Designing a Minibinder Against a ComF Family Protein

How does a small protein hold on to a surface that is greasy and strongly positive at once? That is the problem posed by this site on a ComF family protein from a Planctomycetaceae bacterium. Trp62, Leu66, Val67, Ile96 and Phe97 of the target offer hydrophobic surface, but Arg63, Arg65, Arg94, Arg95, Arg98 and Arg100 crowd around them, with Thr99 as a polar foothold. The binding verdicts below rest on how interfaces score in predicted structures; nothing has been measured.

Target sequence: MKFETVVCLGMYAGPLRKSLLSAKWSFSAVQMRSLAALLSSARFHELTDRPFDRIVPIPQHWRQRLVRNFNPASVIAHELAARLKVVCDVHSLRRIFRTRPQKRVSVTQRFANQSGALAVTHPPAVQGQRILIVDDVLTTGATCSEAARVLRAAGARACSVAVLARVLDHSA

Starting binder sequence: SILEMLKEDVPISKEQLEHIINVFREFFPDDMDDVEEIYNNKDLSIDEKIILVKKALREIVARAIEAEN

Folding the sequences together gives this model.
Amino acid sequence: MKFETVVCLGMYAGPLRKSLLSAKWSFSAVQMRSLAALLSSARFHELTDRPFDRIVPIPQHWRQRLVRNFNPASVIAHELAARLKVVCDVHSLRRIFRTRPQKRVSVTQRFANQSGALAVTHPPAVQGQRILIVDDVLTTGATCSEAARVLRAAGARACSVAVLARVLDHSA
Amino acid sequence: SILEMLKEDVPISKEQLEHIINVFREFFPDDMDDVEEIYNNKDLSIDEKIILVKKALREIVARAIEAEN
Repeated sequence: MKFETVVCLGMYAGPLRKSLLSAKWSFSAVQMRSLAALLSSARFHELTDRPFDRIVPIPQHWRQRLVRNFNPASVIAHELAARLKVVCDVHSLRRIFRTRPQKRVSVTQRFANQSGALAVTHPPAVQGQRILIVDDVLTTGATCSEAARVLRAAGARACSVAVLARVLDHSA
Repeated sequence: SILEMLKEDVPISKEQLEHIINVFREFFPDDMDDVEEIYNNKDLSIDEKIILVKKALREIVARAIEAEN
């Protein structure tokens, strides 16, 4: 994995899973902020024992953004940033989608572009920074690992992850 | 939603258009040449820019949907 540590509230199961699904289904920033506040309180020492310079949410997919301006990762990131007194950066890590064929690009690369490739669009903001990557759920860790990879390639000093819930067995 | 605002018969303000352009710059930076050319054209009124930019943005959406399928 391209990130060092993971901080989470609990497993993606039972009441936590139900609360997360409810918040996402209803596009409820209030419910999502409440869960993030619980994460920051219950894991305060884990979040403060290693200082972070910058909090970066996993960016929303373009289709979701055009339907509704609701990114659970951004809501969680803003709440954590306020409580930890750390910069929340919603601009440096983006999902880039290209709609036109690139004549010298393989079929595999075109399909990767369809999934919204992660890119750092402002490297000076992340250079030398200890970054906390935020998402709502950690499943395989592939998205957060790719985010950590591109952030480190842009000059980030270290990357860690905070999520509300994680899946222990990646059977899903 | 942005998709509703892009419909031909849905009026939008200059401020709404600028917001939508910024969202598209974020997600589709390599597909924005036509949009930027229209929006920066000093010979077009704001009403003409709104119509033409909305059309160009709808074309980006159509291509993005097609590319995902």

In the starting model, the binder's Phe27 and Phe28 cover Trp62 and Phe97. Binder Asp30 pairs with target Arg98, while binder Asp31 and Arg63 hydrogen-bond to Thr99. Each variant below is compared with the baseline, the best design so far.

1. Residue 2 is in the binder's first helix and residue 30 in the loop after its second. Could you tell me whether Ile2Ala/Asp30Leu makes this a weaker binder of the target? Not weaker; stronger, by prediction, so it becomes the baseline. Ala2 keeps its backbone hydrogen bond and its contact with Leu66. Leu30 gives up the charge pair with Arg98 but still rests against that residue. Perhaps a greasy side chain suits the carbon-rich stretch of an arginine, though the two mutations came together and neither earns the credit alone.

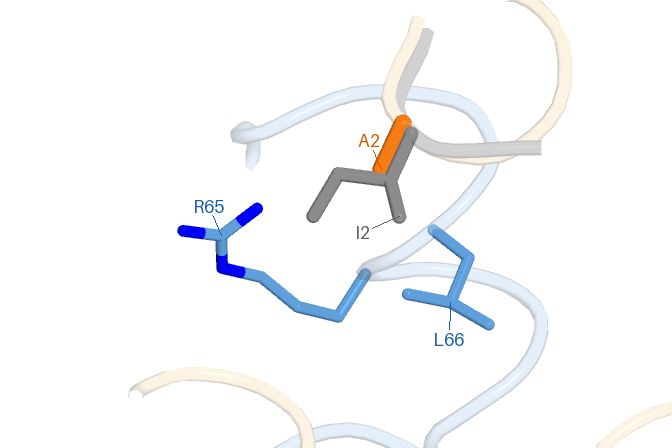
Close-up of Ile2Ala near target residues Arg65 and Leu66, with the old side chain in gray, the new one in orange and the target in blue. The close-ups each come from a single predicted structure, whose polar contacts are dashed; some don't hold up in repeat predictions, and the text doesn't count them.

2. What verdict would you give Leu30Phe/Arg63Tyr, which pairs the same loop position with one on the binder's last helix? Unfavourable; predicted binding drops sharply, and the baseline stays. Phe30 reaches Ile96 as well as Arg98. Tyr63 still touches Thr99 but loses the hydrogen bond that binder Arg63 made there. That lost polar contact may be the cost, but this pair alone cannot say which mutation does the harm.

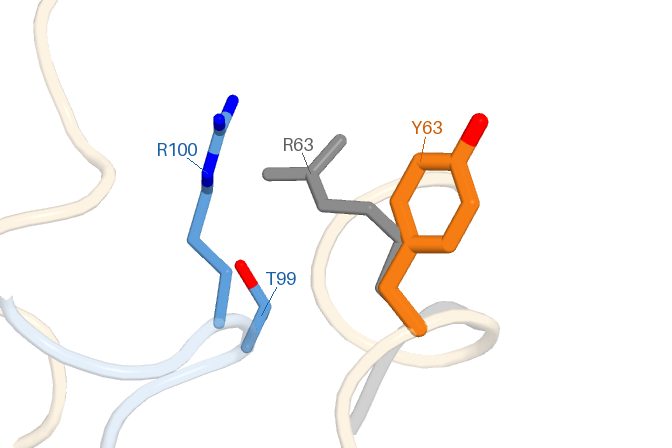
Close-up of Arg63Tyr near target residues Thr99 and Arg100.

3. Now take the loop mutation by itself: does Leu30Phe make the binder stick better to the target? Yes, the model predicts improved binding, and Phe30 joins the baseline. Leu30 met only Arg98, whereas Phe30 lies against both Ile96 and Arg98. The likely reason is size: a larger hydrophobic side chain covers more of this surface. Asp31 loses its contact with Arg98, evidently a tolerable price.

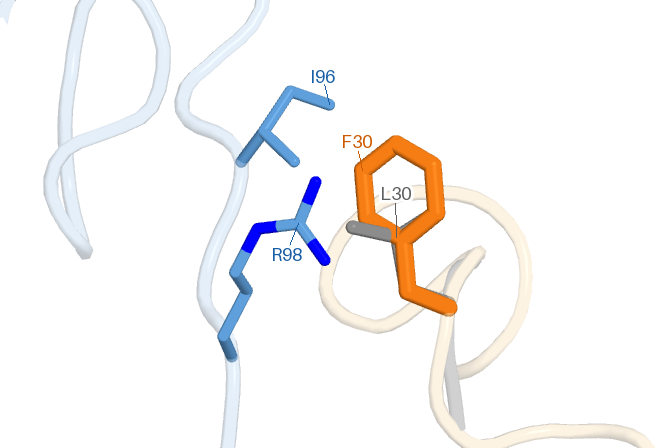
Close-up of Leu30Phe near target residues Ile96 and Arg98.

4. Both positions in the next variant lie on the last helix. Does Arg63Tyr/Ile65Asp leave us with a weaker binder? Yes, a weaker one, by prediction, and the baseline is kept. Tyr63 touches Thr99 without the hydrogen bond, and the contact with Arg100 goes. Asp65 trades its predecessor's packing on Trp62 for a salt bridge with target Arg63. The new charge pair evidently does not make up for what is lost, though the two mutations are not separated here.

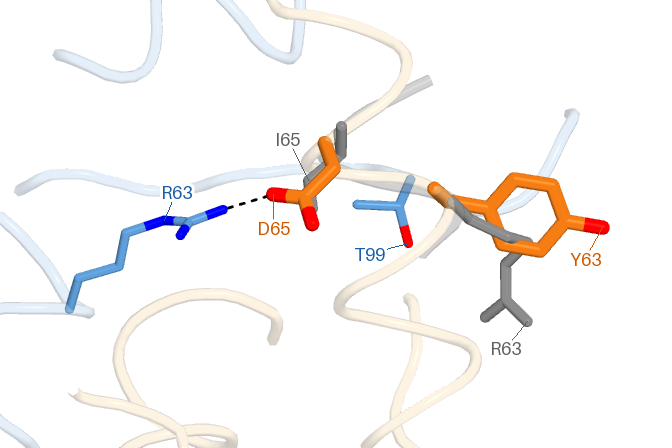
Close-up of Arg63Tyr/Ile65Asp, with the old binder laid onto the new pose, near target residues Arg63 and Thr99.

5. What verdict would you give Phe27Tyr/Phe30Leu, one mutation at the end of the second helix and one in the loop beyond it? Neutral; predicted binding is flat, and the baseline is unchanged. Tyr27 keeps the contacts of Phe27 with Trp62, Arg65 and Phe97, and its side chain adds a hydrogen bond to the backbone of Gln60. Leu30 loses Ile96. A polar gain may be offsetting a hydrophobic loss, but only separate variants could show that.

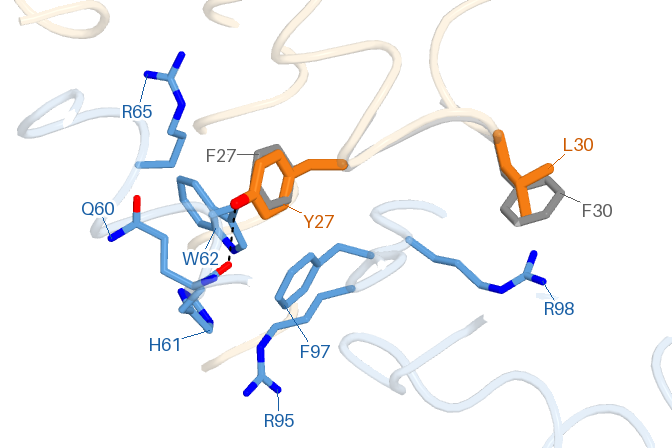
Close-up of Phe27Tyr/Phe30Leu near target residues that include Trp62, Arg65, Phe97 and Arg98.

6. Residue 7 sits in a loop with no steady contact to the target. Does Lys7Gly make the binder stick better? No, binding is predicted to stay roughly where it was, and the baseline keeps its lysine. Neither side chain meets the target, so removing a long, charged one here changes little at the interface.

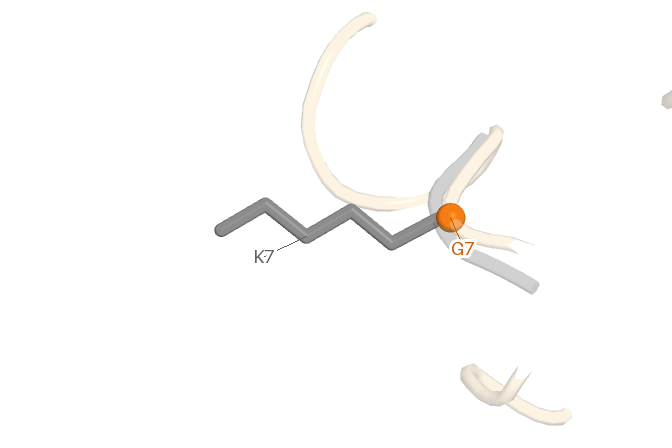
Close-up of Lys7Gly, with no target residue close enough to be drawn.

7. Asp31, in the loop after the second helix, hydrogen-bonds to both the backbone and the side chain of Thr99. Would Asp31Ser weaken the binder? Yes, it is predicted to bind less well, so Asp31 remains in the baseline. Ser31 only grazes Thr99 and makes neither hydrogen bond, and binder Arg63 loses its own bond to that threonine. Serine is shorter and uncharged, which probably costs it on this positive surface.

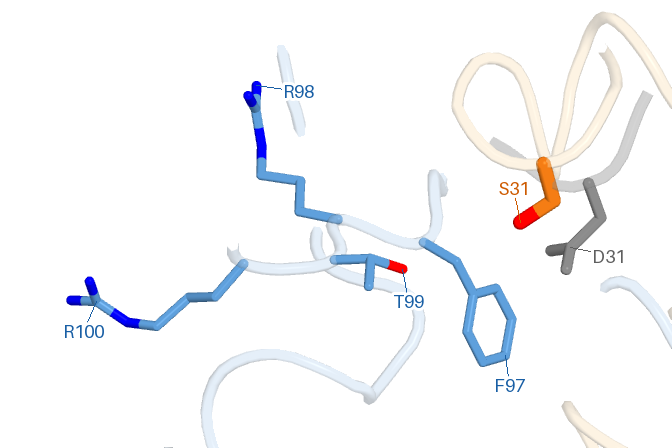
Close-up of Asp31Ser near target residues Phe97, Arg98, Thr99 and Arg100.

8. Residue 60 is on the last helix, at the fringe of the interface. What is your verdict on Ile60Val? Neutral; predicted binding holds level, and the baseline stays as it was. Isoleucine makes only slight contact with Thr99, and so does valine. The two are both greasy and close in size, so a small effect is unsurprising.

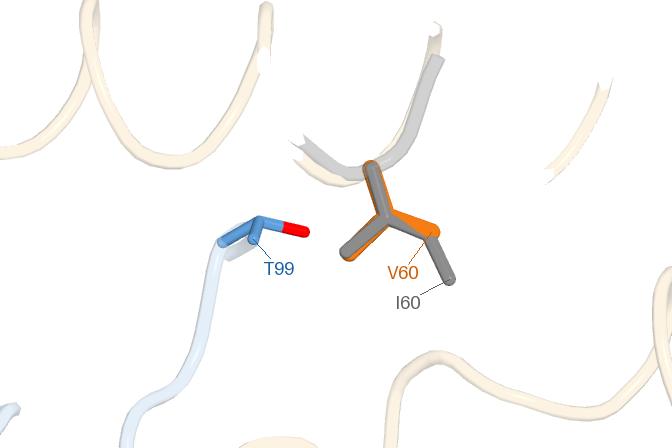
Close-up of Ile60Val near target residue Thr99.

9. Further along that helix, Ala64 rests against Trp62. Does Ala64Val improve the binder's grip? No, it makes predicted binding much worse, and alanine is retained. Val64 still meets Trp62, but Phe28 loses its contact with Thr99 while Ala67 gains one. Valine is bulkier, so it may crowd a tight spot and disturb its neighbours.

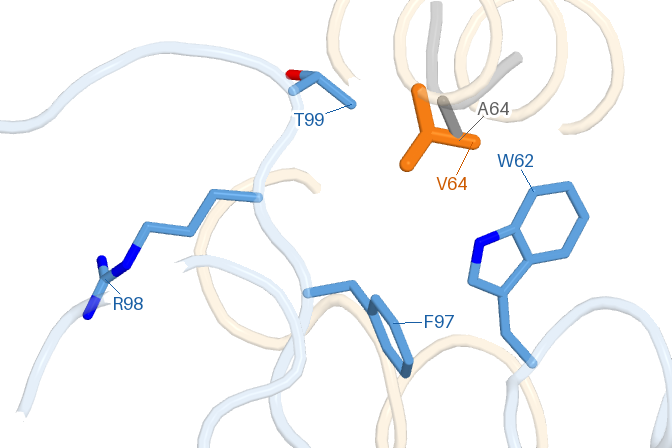
Close-up of Ala64Val near target residues Trp62, Phe97, Arg98 and Thr99.

10. The next variant restores the first helix's original isoleucine and alters a loop away from the target. Does Ala2Ile/Lys42Pro make a weaker binder? Not weaker; stronger, by prediction, and both mutations enter the baseline. Ile2 has the same backbone hydrogen bond and the same contact with Leu66 as Ala2, and residue 42 has no steady target contact before or after. The listed contacts therefore do not explain the gain. Proline can stiffen a loop, which may help, but the credit cannot be divided.

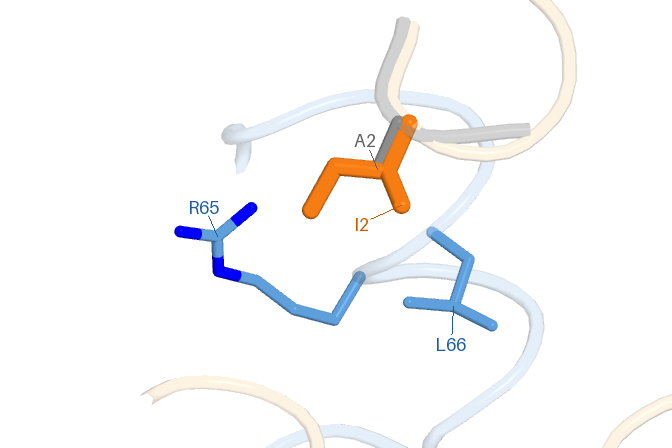
Close-up of Ala2Ile near target residues Arg65 and Leu66.

11. What verdict would you give Ser1Gln/Ala64Gln, which touches the binder's first residue and its last helix? Unfavourable; predicted binding falls steeply, and the baseline stands. Gln1 swaps packing on Val67 for a backbone hydrogen bond with it. Gln64 touches Trp62, Phe97 and Thr99, more than alanine did, yet Glu68 loses its hydrogen bond to His61. More contact is not better here; a large polar side chain at 64 may fit poorly, though Ser1Gln could share the blame.

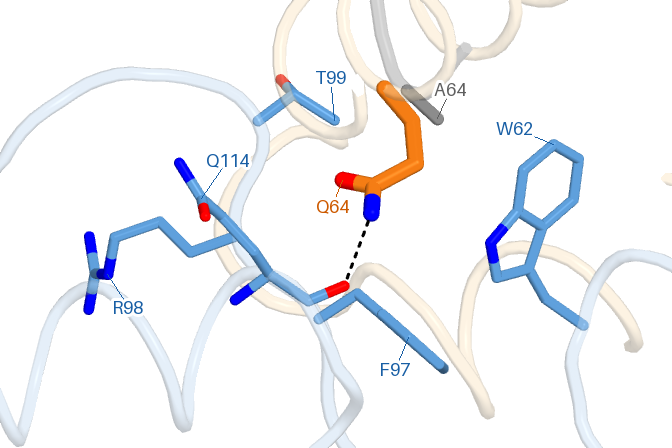
Close-up of Ala64Gln near target residues that include Trp62, Phe97 and Thr99.

12. Ile65 packs on Trp62 from the last helix. Tested alone, does Ile65Asp make the binder stick better? No, predicted binding stays about level, and isoleucine remains in the baseline. Asp65 still touches Trp62 and gains a salt bridge with target Arg63, while Glu68 loses its packing on Trp62. The new charge pair may compensate for the lost hydrophobic side chain.

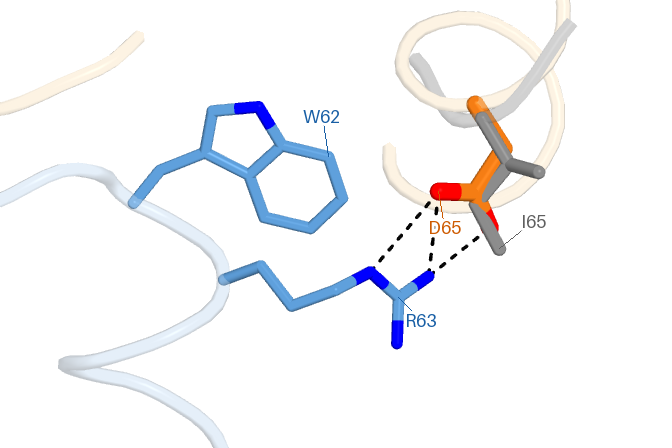
Close-up of Ile65Asp near target residues Trp62 and Arg63.

13. Does Ile65Leu/Ala67Gly, again on the last helix, give a weaker binder? Yes, a much weaker one, by prediction, and the baseline holds. Leu65 packs on Trp62 just as isoleucine did. Gly67 loses the slight touch that Ala67 had with Arg98 and Thr99. Glycine makes helices more flexible, which might matter more than so small a contact, but the pair leaves the cause open.

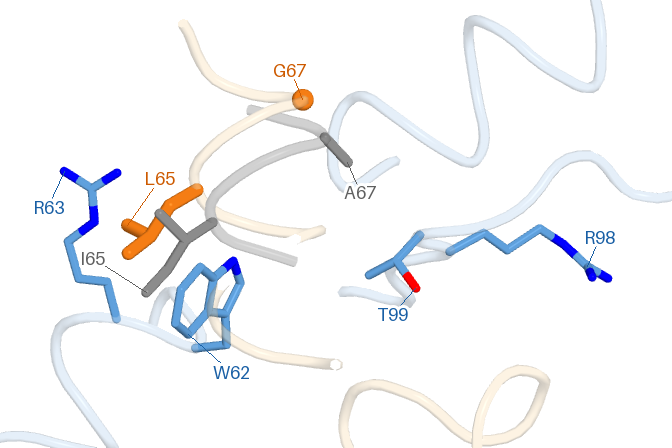
Close-up of Ile65Leu/Ala67Gly near target residues Trp62, Arg63, Arg98 and Thr99.

14. What verdict would you give Arg63Tyr with no other mutation beside it? Unfavourable; predicted binding drops sharply, so binder Arg63 stays. Tyr63 keeps its packing on Thr99 but loses the hydrogen bond to it and the contact with Arg100. Arginine sits close to a like charge here, yet the model still favors it, probably because its polar link to Thr99 is worth more than the repulsion costs.

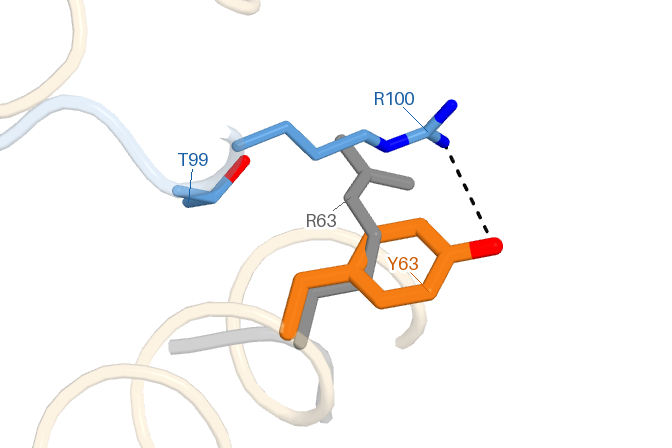
Close-up of Arg63Tyr as a single mutation near target residues Thr99 and Arg100.

15. Asparagine is nearly the same size as aspartate but carries no charge. Does Asp31Asn help the binder stick? No, it makes predicted binding much worse, and the baseline keeps Asp31. Asn31 retains both hydrogen bonds to Thr99 and its packing there, but binder Arg63 loses its hydrogen bond to Thr99 and its contact with Arg100. Loss of negative charge among so many arginines is a plausible reason, and Ser31 shares it. The contacts do not explain why asparagine fares worse than serine.

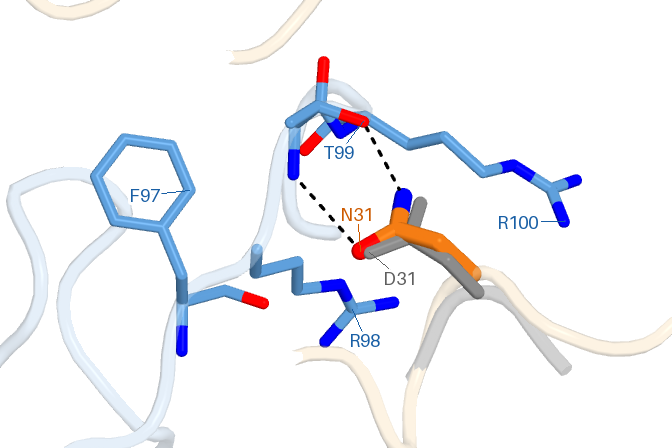
Close-up of Asp31Asn near target residues Phe97, Arg98, Thr99 and Arg100.

The best design overall is the variant from paragraph 10. It differs from the start by Asp30Phe and Lys42Pro, and is predicted to bind far better.

Final binder sequence: SILEMLKEDVPISKEQLEHIINVFREFFPFDMDDVEEIYNNPDLSIDEKIILVKKALREIVARAIEAEN

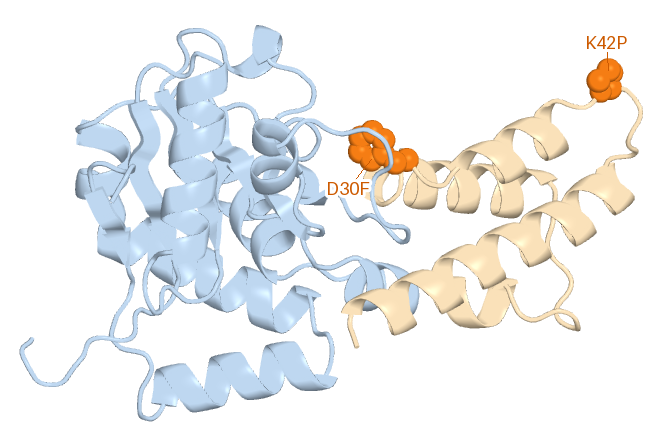
The whole final complex, with the target in pale blue, the binder in pale orange and the side chains that differ from the start as orange spheres.

So what does this target want from a binder? The predictions favor a large hydrophobic side chain at binder position 30, where phenylalanine spans Ile96 and Arg98; it beat leucine when tested alone. Next to it, position 31 calls for aspartate, since both uncharged replacements lost ground. Position 63 calls for arginine: tyrosine did badly in every variant that carried it, including the one where it stood alone.

Position 64 seems to want something small. Valine alone was costly, and glutamine was too, though in company with another mutation. Position 65 is more forgiving, as isoleucine and aspartate came out level, while leucine was tried only beside Ala67Gly. Phe27 and Phe28 supply the aromatic cover over Trp62 and Phe97; tyrosine at 27 looks possible, but was tested only alongside a second mutation. At position 2, alanine and isoleucine make the same contacts, and no variant separates their effects.

What to avoid, then, is removing the negative charge at 31, giving up arginine's link to Thr99, or adding bulk at 64 just to gain contacts. Not every acid near an arginine is essential, either: the design improved after Asp30 gave way to greasy side chains. Far from the interface, Lys7Gly changed little, while Lys42Pro came with a gain that remains unexplained.